User: The target is an HTH domain-containing protein from Bacillus haynesii.

Target sequence: MKGALQMTLDQRCIVILKKVIHTSSYVSLDELMEEFEFSQRTVYYDVEKINHWLQNQQLEELNYVRSAGFYLSQNSRPQINNKLYSLTS

Starting binder: NEEEEEEEEEEEEYIFIKELRKKVRRRVERLNPNMSEELRENAVDYVMEKLLADEDAPHEDILYLLENKGDYLILEFLRENQ

Predicted starting complex, target first:
């Protein structure tokens, strides 16, 4: 359990994850691309990095729903948010 | 129809990146099987960043880069971080 926590997230991943956590509905791929000026490849790579980080901590990965976007269940948000704050100083 | 094709392409890009990480990890493990988990993950991340740096590169070019420069990128990381 301790060994899995040394992984970090880069700033692009942090802003994407915060956006999903603080949005009560879905966050679309287009929203992320437009708001942050990221390419589609960049968003998918950042999502892959986020999901790798979540998986290593045995947390829920970002869900993707066609035409709606990315989502985290309400139950997972507090745990993920706490982990995210521990990374930022 | 068109929506289905777009979603398949989006899944294809994500799937490619996820599979690419596995390929990179496997190569790192073969070159240095006794490294710590932390160092291994950092090496994988370093190589992934280099392989995906060109946002417009087709998947074939990314795989070619891994095959031809993968070992050099791994060794470059290790020299800078050991």
């Amino acid at each position: 359990m301790k060994g899995a926590l040394q992984m970090t997230l880069d700033q692009r991943c942090i802003v994407i994850l915060k956006k999903v956590i603080h949005t009560s509905s879905y966050v679309s791929l287009d929203e992320l691309m437009e708001e942050f000026e990221f390419s589609q490849r960049t968003v998918y790579y950042d999502v892959e990095k986020i999901n790798h980080w979540l998986q290593n901590q045995q947390l829920e990965e970002l869900n993707y729903v066609r035409s709606a976007g990315f989502y985290l269940s309400q139950n997972s948000r507090p745990q993920i948010n706490n982990k995210l704050y521990s990374l930022t100083s | 129809n068109e929506e289905e094709e777009e979603e398949e392409e989006e899944e294809e890009e994500y799937i490619f990146i996820k599979e690419l990480r596995k390929k990179v990890r496997r190569r790192v493990e073969r070159l240095n099987p006794n490294m710590s988990e932390e160092l291994r993950e950092n090496a994988v991340d370093y190589v992934m960043e280099k392989l995906l740096a060109d946002e417009d590169a087709p998947h074939e070019d990314i795989l070619y880069l891994l095959e031809n420069k993968g070992d050099y990128l791994i060794l470059e990381f290790l020299r800078e971080n050991q």

All structures here, and all verdicts on whether a change strengthens, weakens or maintains binding, are computed rather than measured.

What does E7Y/E38G/D45N/A57S do to the binder?

Reply: Glu7 forms a salt bridge with target Arg66, Glu38 has no steady contact, Asp45 grazes target Tyr45, and Ala57 makes a backbone hydrogen bond to target Arg41. Predicted affinity holds level, so the starting design remains the parent, the base for further changes. Ser57 keeps the backbone bond, while Tyr7 only brushes Arg66, suggesting that salt bridge is dispensable.

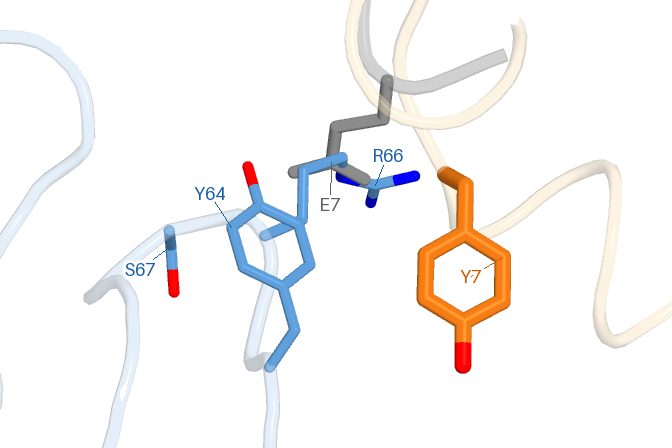
E7Y near target Tyr64, Arg66 and Ser67, with the old side chain gray, the new orange and target residues blue. Throughout, dashed lines are the polar contacts of just the one model drawn; a bond that most other predictions lack is treated as absent in the text.

User: What about E7R/E13D/Y14F/D45N?

Reply: Besides the contacts at 7 and 45, Glu13 pairs with target Arg41, and Tyr14 lies against target Tyr44, Val47 and Glu48 while hydrogen-bonding to Asn51. The variant underperforms in silico. Asp13 keeps its salt bridge, but Phe14 lacks the hydroxyl for Asn51, and Arg7 puts positive charge against Arg66. Either could contribute.

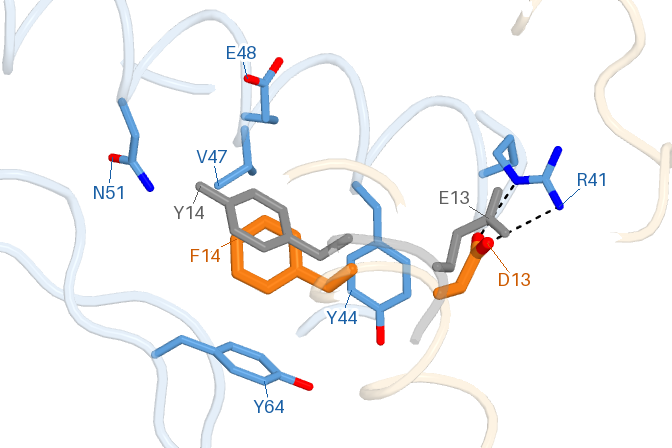
Y14F and E13D with target Arg41, Tyr44, Glu48 and Asn51.

User: And Y14N/M48V/D54E/E55R?

Reply: Alongside Tyr14, this replaces Met48, which rests on target Tyr45, and two loop residues whose backbones bond to target Arg41. Glu55 also hydrogen-bonds to target Ser39 and Thr42. Predicted affinity falls sharply. No reliable binding arrangement emerges, so lost aromatic packing and the charge reversal near Arg41 are only possible causes.

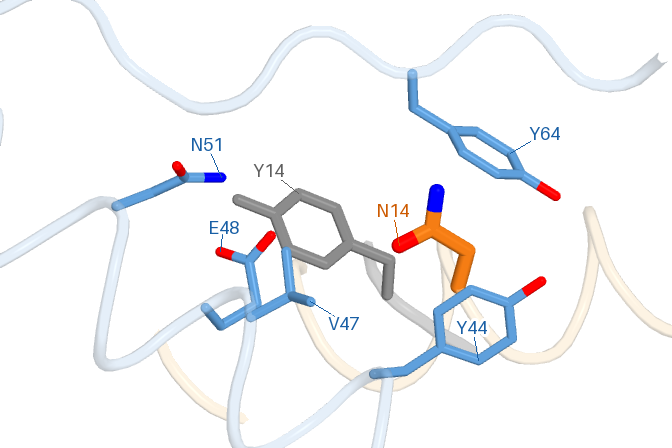
Y14N with target Tyr44, Val47, Glu48 and Asn51.

User: How does E10S/E13L/E41K/I62V fare?

Reply: Glu10 and Glu13 sit against target Tyr44, Glu41 hydrogen-bonds to target His52, and Ile62 skims target Arg41. The combination is expected to hurt badly. Ser10 makes only glancing contacts, Leu13 packs without a salt bridge, and Lys41 meets target Met7 instead of His52. These losses may add up.

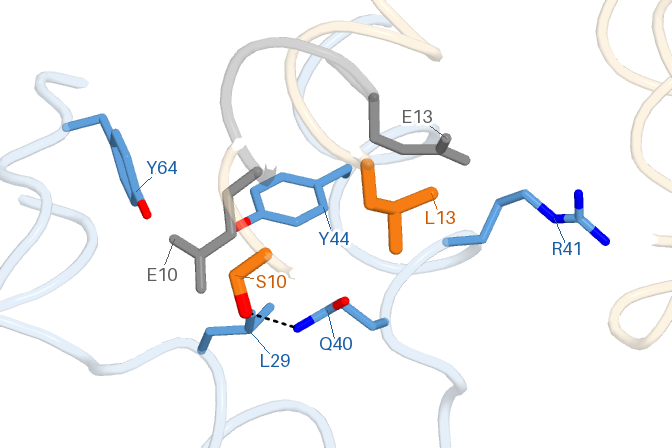
E13L and E10S with target Leu29, Gln40, Arg41 and Tyr44.

User: What happens with R21Y alone?

Reply: Arg21, in the binder's first helix, touches target His52 and forms a salt bridge with Glu48. Predicted affinity rises, and this variant becomes the parent. Tyr21 spans target Tyr45, Glu48 and His52, so a broad ring probably suits this aromatic patch better than a charge does. Contacts shift elsewhere too, with binder Tyr14 losing its bond to Asn51.

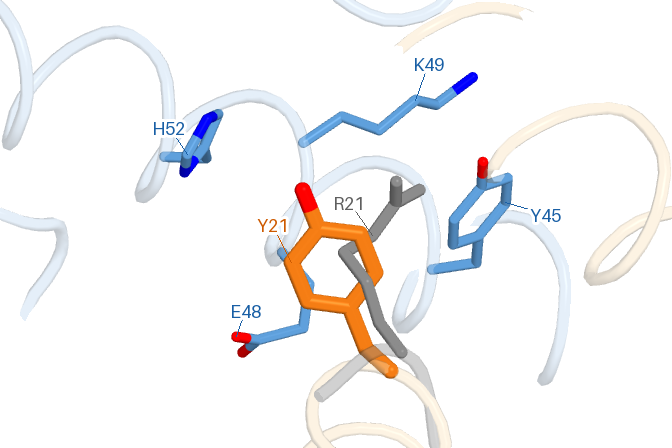
R21Y with target Tyr45, Glu48, Lys49 and His52, the old binder overlaid on the new pose.

User: Next, E10V/D45Y/M48T/E49A?

Reply: In this parent, Glu10 touches target Leu29 and Met48 touches target Tyr45. Asp45 hydrogen-bonds to that tyrosine and pairs with target Lys49, while Glu49 pairs with target Arg12. The variant underperforms heavily in silico. All four replacements still touch the target, but both salt bridges disappear, which may outweigh the new packing.

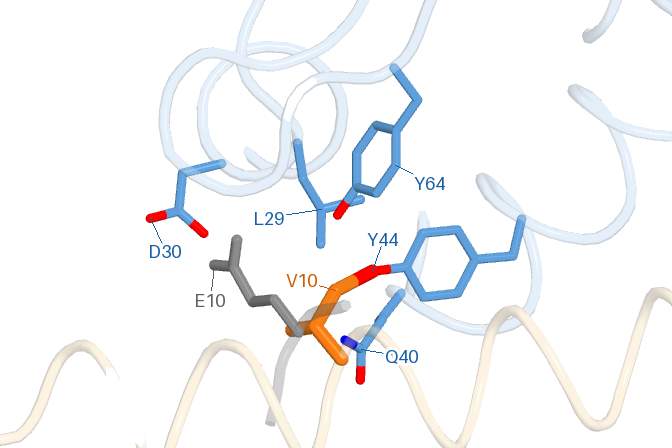
E10V with target Leu29, Asp30 and Tyr44.

User: What of Y21L/V44L/L52A/H59Y?

Reply: Tyr21 covers its patch, Leu52 leans on target Tyr45, and Val44 and His59 lie at the interface's fringe. Predicted affinity drops steeply. Leu21 no longer reaches target His52, and Ala52 loses steady contact. Thinner coverage of the target's rings is a plausible cause, though neither change is isolated.

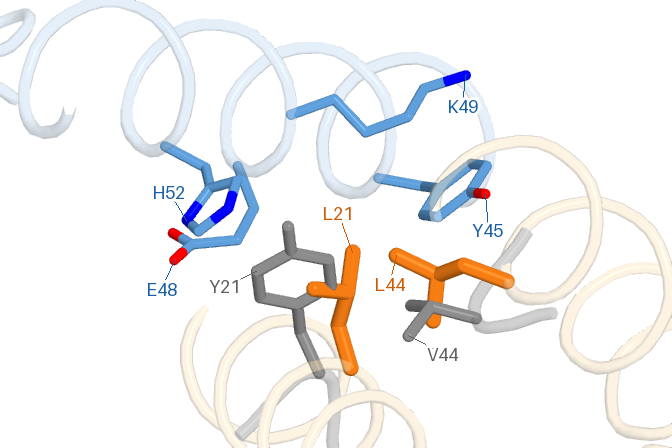
Y21L and V44L with target Tyr45, Glu48 and His52.

User: And D45Q by itself?

Reply: Asp45, in the second helix, bonds to target Tyr45 and Lys49, although it sits near the like-charged target Asp10. The change is expected to hurt. Gln45 only brushes all three, so in this setting the lost bonds apparently matter more than the relieved repulsion.

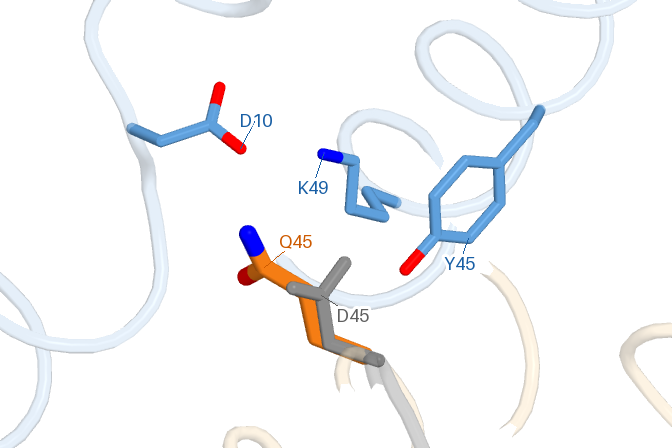
D45Q with target Asp10, Tyr45 and Lys49.

User: What about E10Q/E41V/N42A/D45Q?

Reply: Glu10 lies near the acidic target Asp30, Glu41 hydrogen-bonds to target His52, Asn42 has no steady contact, and Asp45 holds the bonds just described. This variant outperforms the parent in silico and replaces it. Gln10 removes a like-charge pairing, Val41 packs against His52, and Gln45 now touches target Lys49 and makes a backbone hydrogen bond with Tyr45. Binder Tyr21 gains contact with Lys49 and a bond to His52, while Arg25 bonds to target Gln55. Since D45Q alone is unfavorable, its companions probably make the difference.

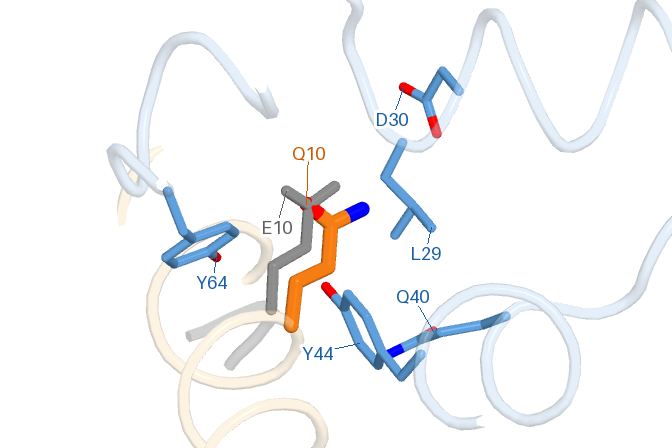
E10Q with target Leu29, Asp30 and Tyr44.

User: Does E38V alter anything?

Reply: Glu38 now rests against target Gln6. Predicted affinity is essentially unchanged, so the parent stays. Val38 merely grazes target Gln6 and Met7, suggesting this edge contributes little.

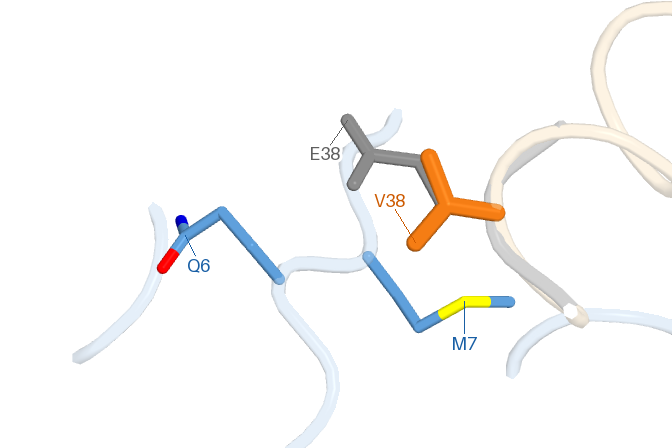
E38V with target Gln6 and Met7.

User: And A57P?

Reply: Ala57, in the loop, bonds to target Arg41 through its backbone. The variant ties with the parent in silico. Pro57 keeps that bond, which presumably needs no particular side chain. Binder Glu55 loses its bonds to target Ser39 and Arg41 without evident cost.

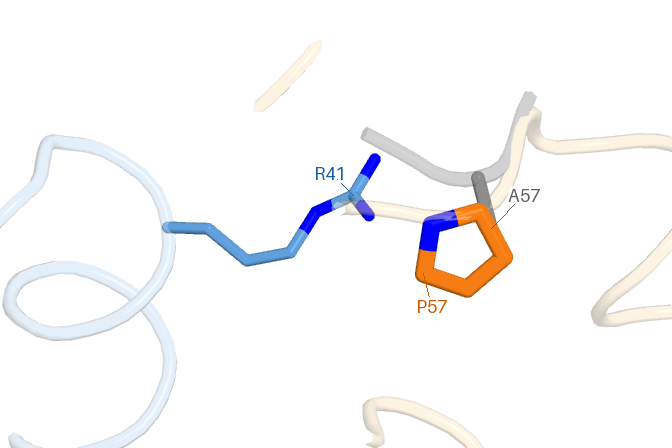
A57P with target Arg41.

User: How about E13Q?

Reply: Glu13 packs against target Gln40 and Tyr44 and pairs with Arg41. The change is expected to be neutral. Gln13 preserves the packing without the salt bridge, and binder Tyr14 gains a bond to target Glu48. The charge therefore seems optional, or its loss is offset.

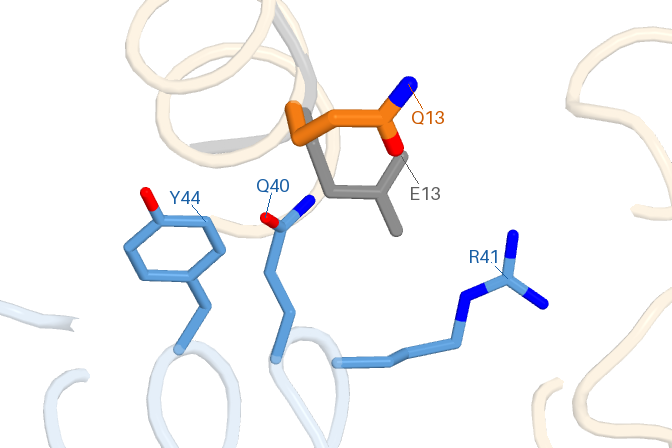
E13Q with target Gln40, Arg41 and Tyr44.

User: What does Y21G do?

Reply: Tyr21 contacts target Tyr45, Glu48, Lys49 and His52. Predicted affinity plunges. Gly21 makes no steady contact, and binder Lys18 loses its salt bridge with Glu48. This single change supports the ring's role as an anchor, though glycine may also loosen the helix.

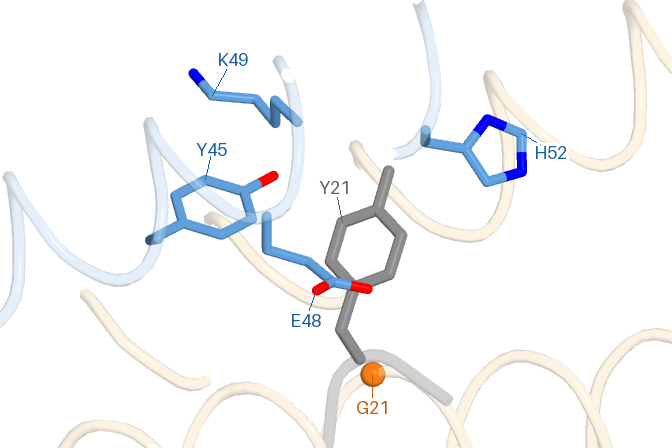
Y21G with target Tyr45, Glu48, Lys49 and His52.

User: And I62P?

Reply: Ile62, in the third helix, only skims target Arg41. The variant underperforms in silico. Pro62 loses that touch, and binder Glu55 loses two bonds, but those also vanish harmlessly with A57P. Proline disrupting the helix is a likelier explanation.

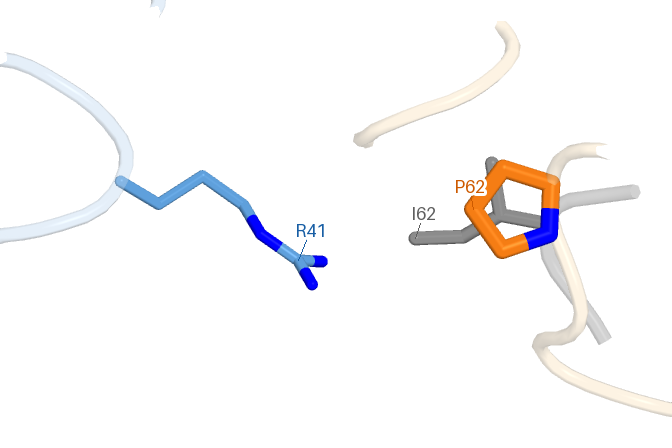
I62P with target Arg41.

User: What about D56E?

Reply: Asp56, in the loop, has only a faint contact with target Arg41. Predicted affinity stays about the same. Glu56 is equally peripheral and keeps the charge, probably leaving little to alter.

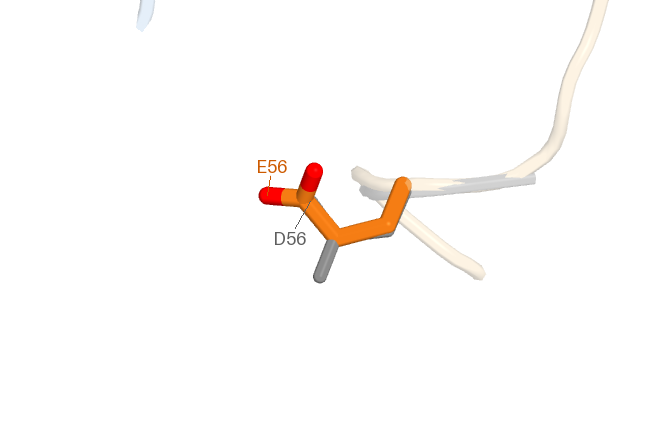
D56E, with no target residue near enough to draw.

User: How does I62V compare?

Reply: This again replaces the isoleucine at the margin of target Arg41. It is expected to make no real difference. Val62 keeps the light contact and, unlike proline, retains the backbone hydrogen-bond donor that a helix uses.

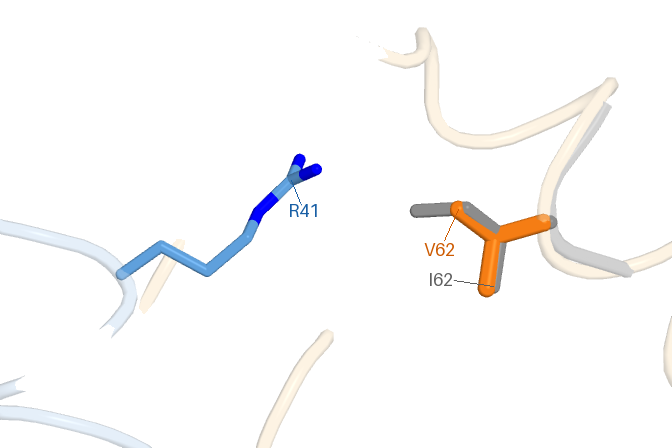
I62V with target Arg41.

User: What if Q10E restores the original residue?

Reply: Gln10 touches target Leu29 and makes a backbone hydrogen bond with Tyr44. The variant matches the parent in silico. Glu10 keeps both contacts, and its renewed proximity to target Asp30 seems harmless. E10Q is thus unlikely to explain the earlier gain, which points toward E41V or N42A, perhaps together with D45Q.

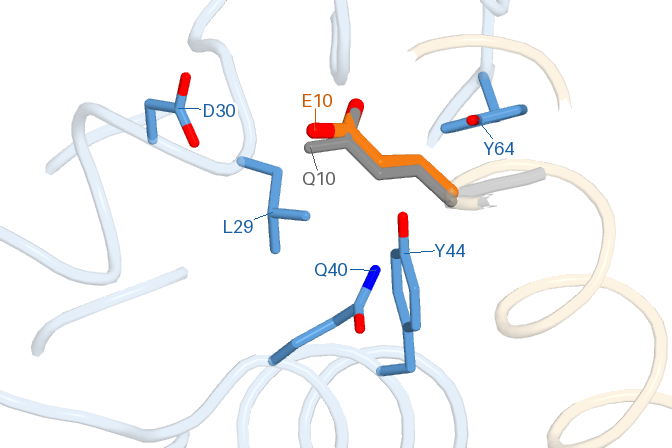
Q10E with target Leu29, Asp30 and Tyr44.

User: And E55D?

Reply: Glu55 hydrogen-bonds to target Ser39 and Thr42, and through its backbone to Arg41. Predicted affinity holds steady. The shorter Asp55 loses only the Thr42 bond, which appears expendable.

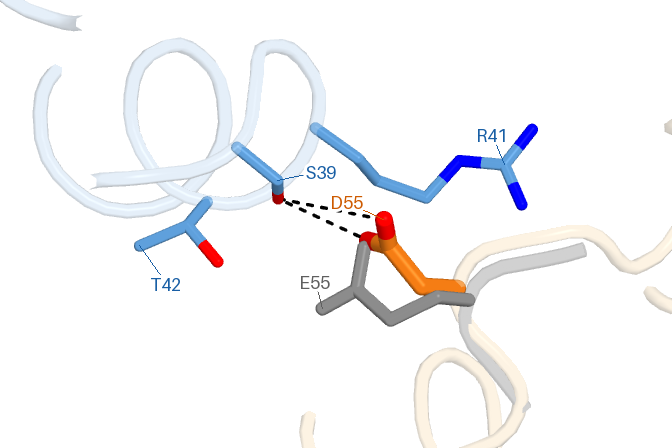
E55D with target Ser39, Arg41 and Thr42.

User: Which design comes out best, and what does this target want?

Reply: The best carries E10Q/R21Y/E41V/N42A/D45Q. Its predicted affinity is far above the starting design's, and its interface is modelled with confidence.

Final binder: NEEEEEEEEQEEEYIFIKELYKKVRRRVERLNPNMSEELRVAAVQYVMEKLLADEDAPHEDILYLLENKGDYLILEFLRENQ

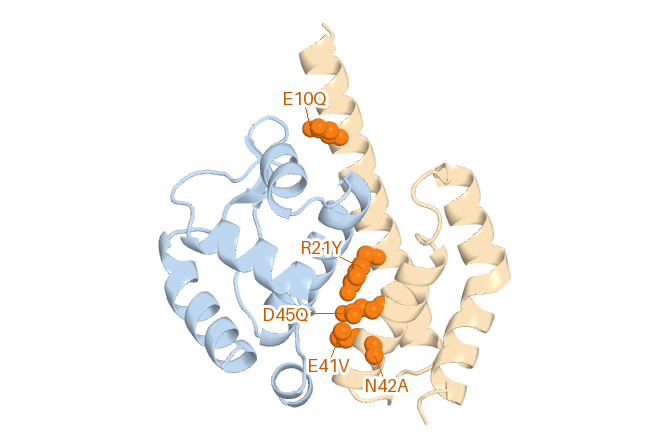
The final complex, with the target pale blue, the binder pale orange and side chains differing from the start as orange spheres.

The predictions favor broad packing along the target helix bearing Tyr44, Tyr45 and His52. The clearest preference is a large aromatic side chain at binder position 21, where tyrosine also hydrogen-bonds to His52. Binder Tyr14 and Ile17 cover target Tyr44, while Met48 and Leu52 cover target Tyr45. Keeping these bulky seems prudent, although none is changed alone.

In the second helix, the predictions favor Val41, Ala42 and Gln45 as a group, with valine against target His52. Polar contacts surround this packing: binder Lys18 pairs with target Glu48, Arg25 bonds to target Gln55, and the loop backbone holds target Arg41. Binder positions 10 and 13 accept glutamate or glutamine, 55 and 56 accept either acid, and 38 and 57 tolerate the substitutions tried.

The predictions argue against glycine at binder position 21, proline at 62, and replacing Asp45 with glutamine on its own. They also disfavor combinations that shrink several side chains covering the target's tyrosines.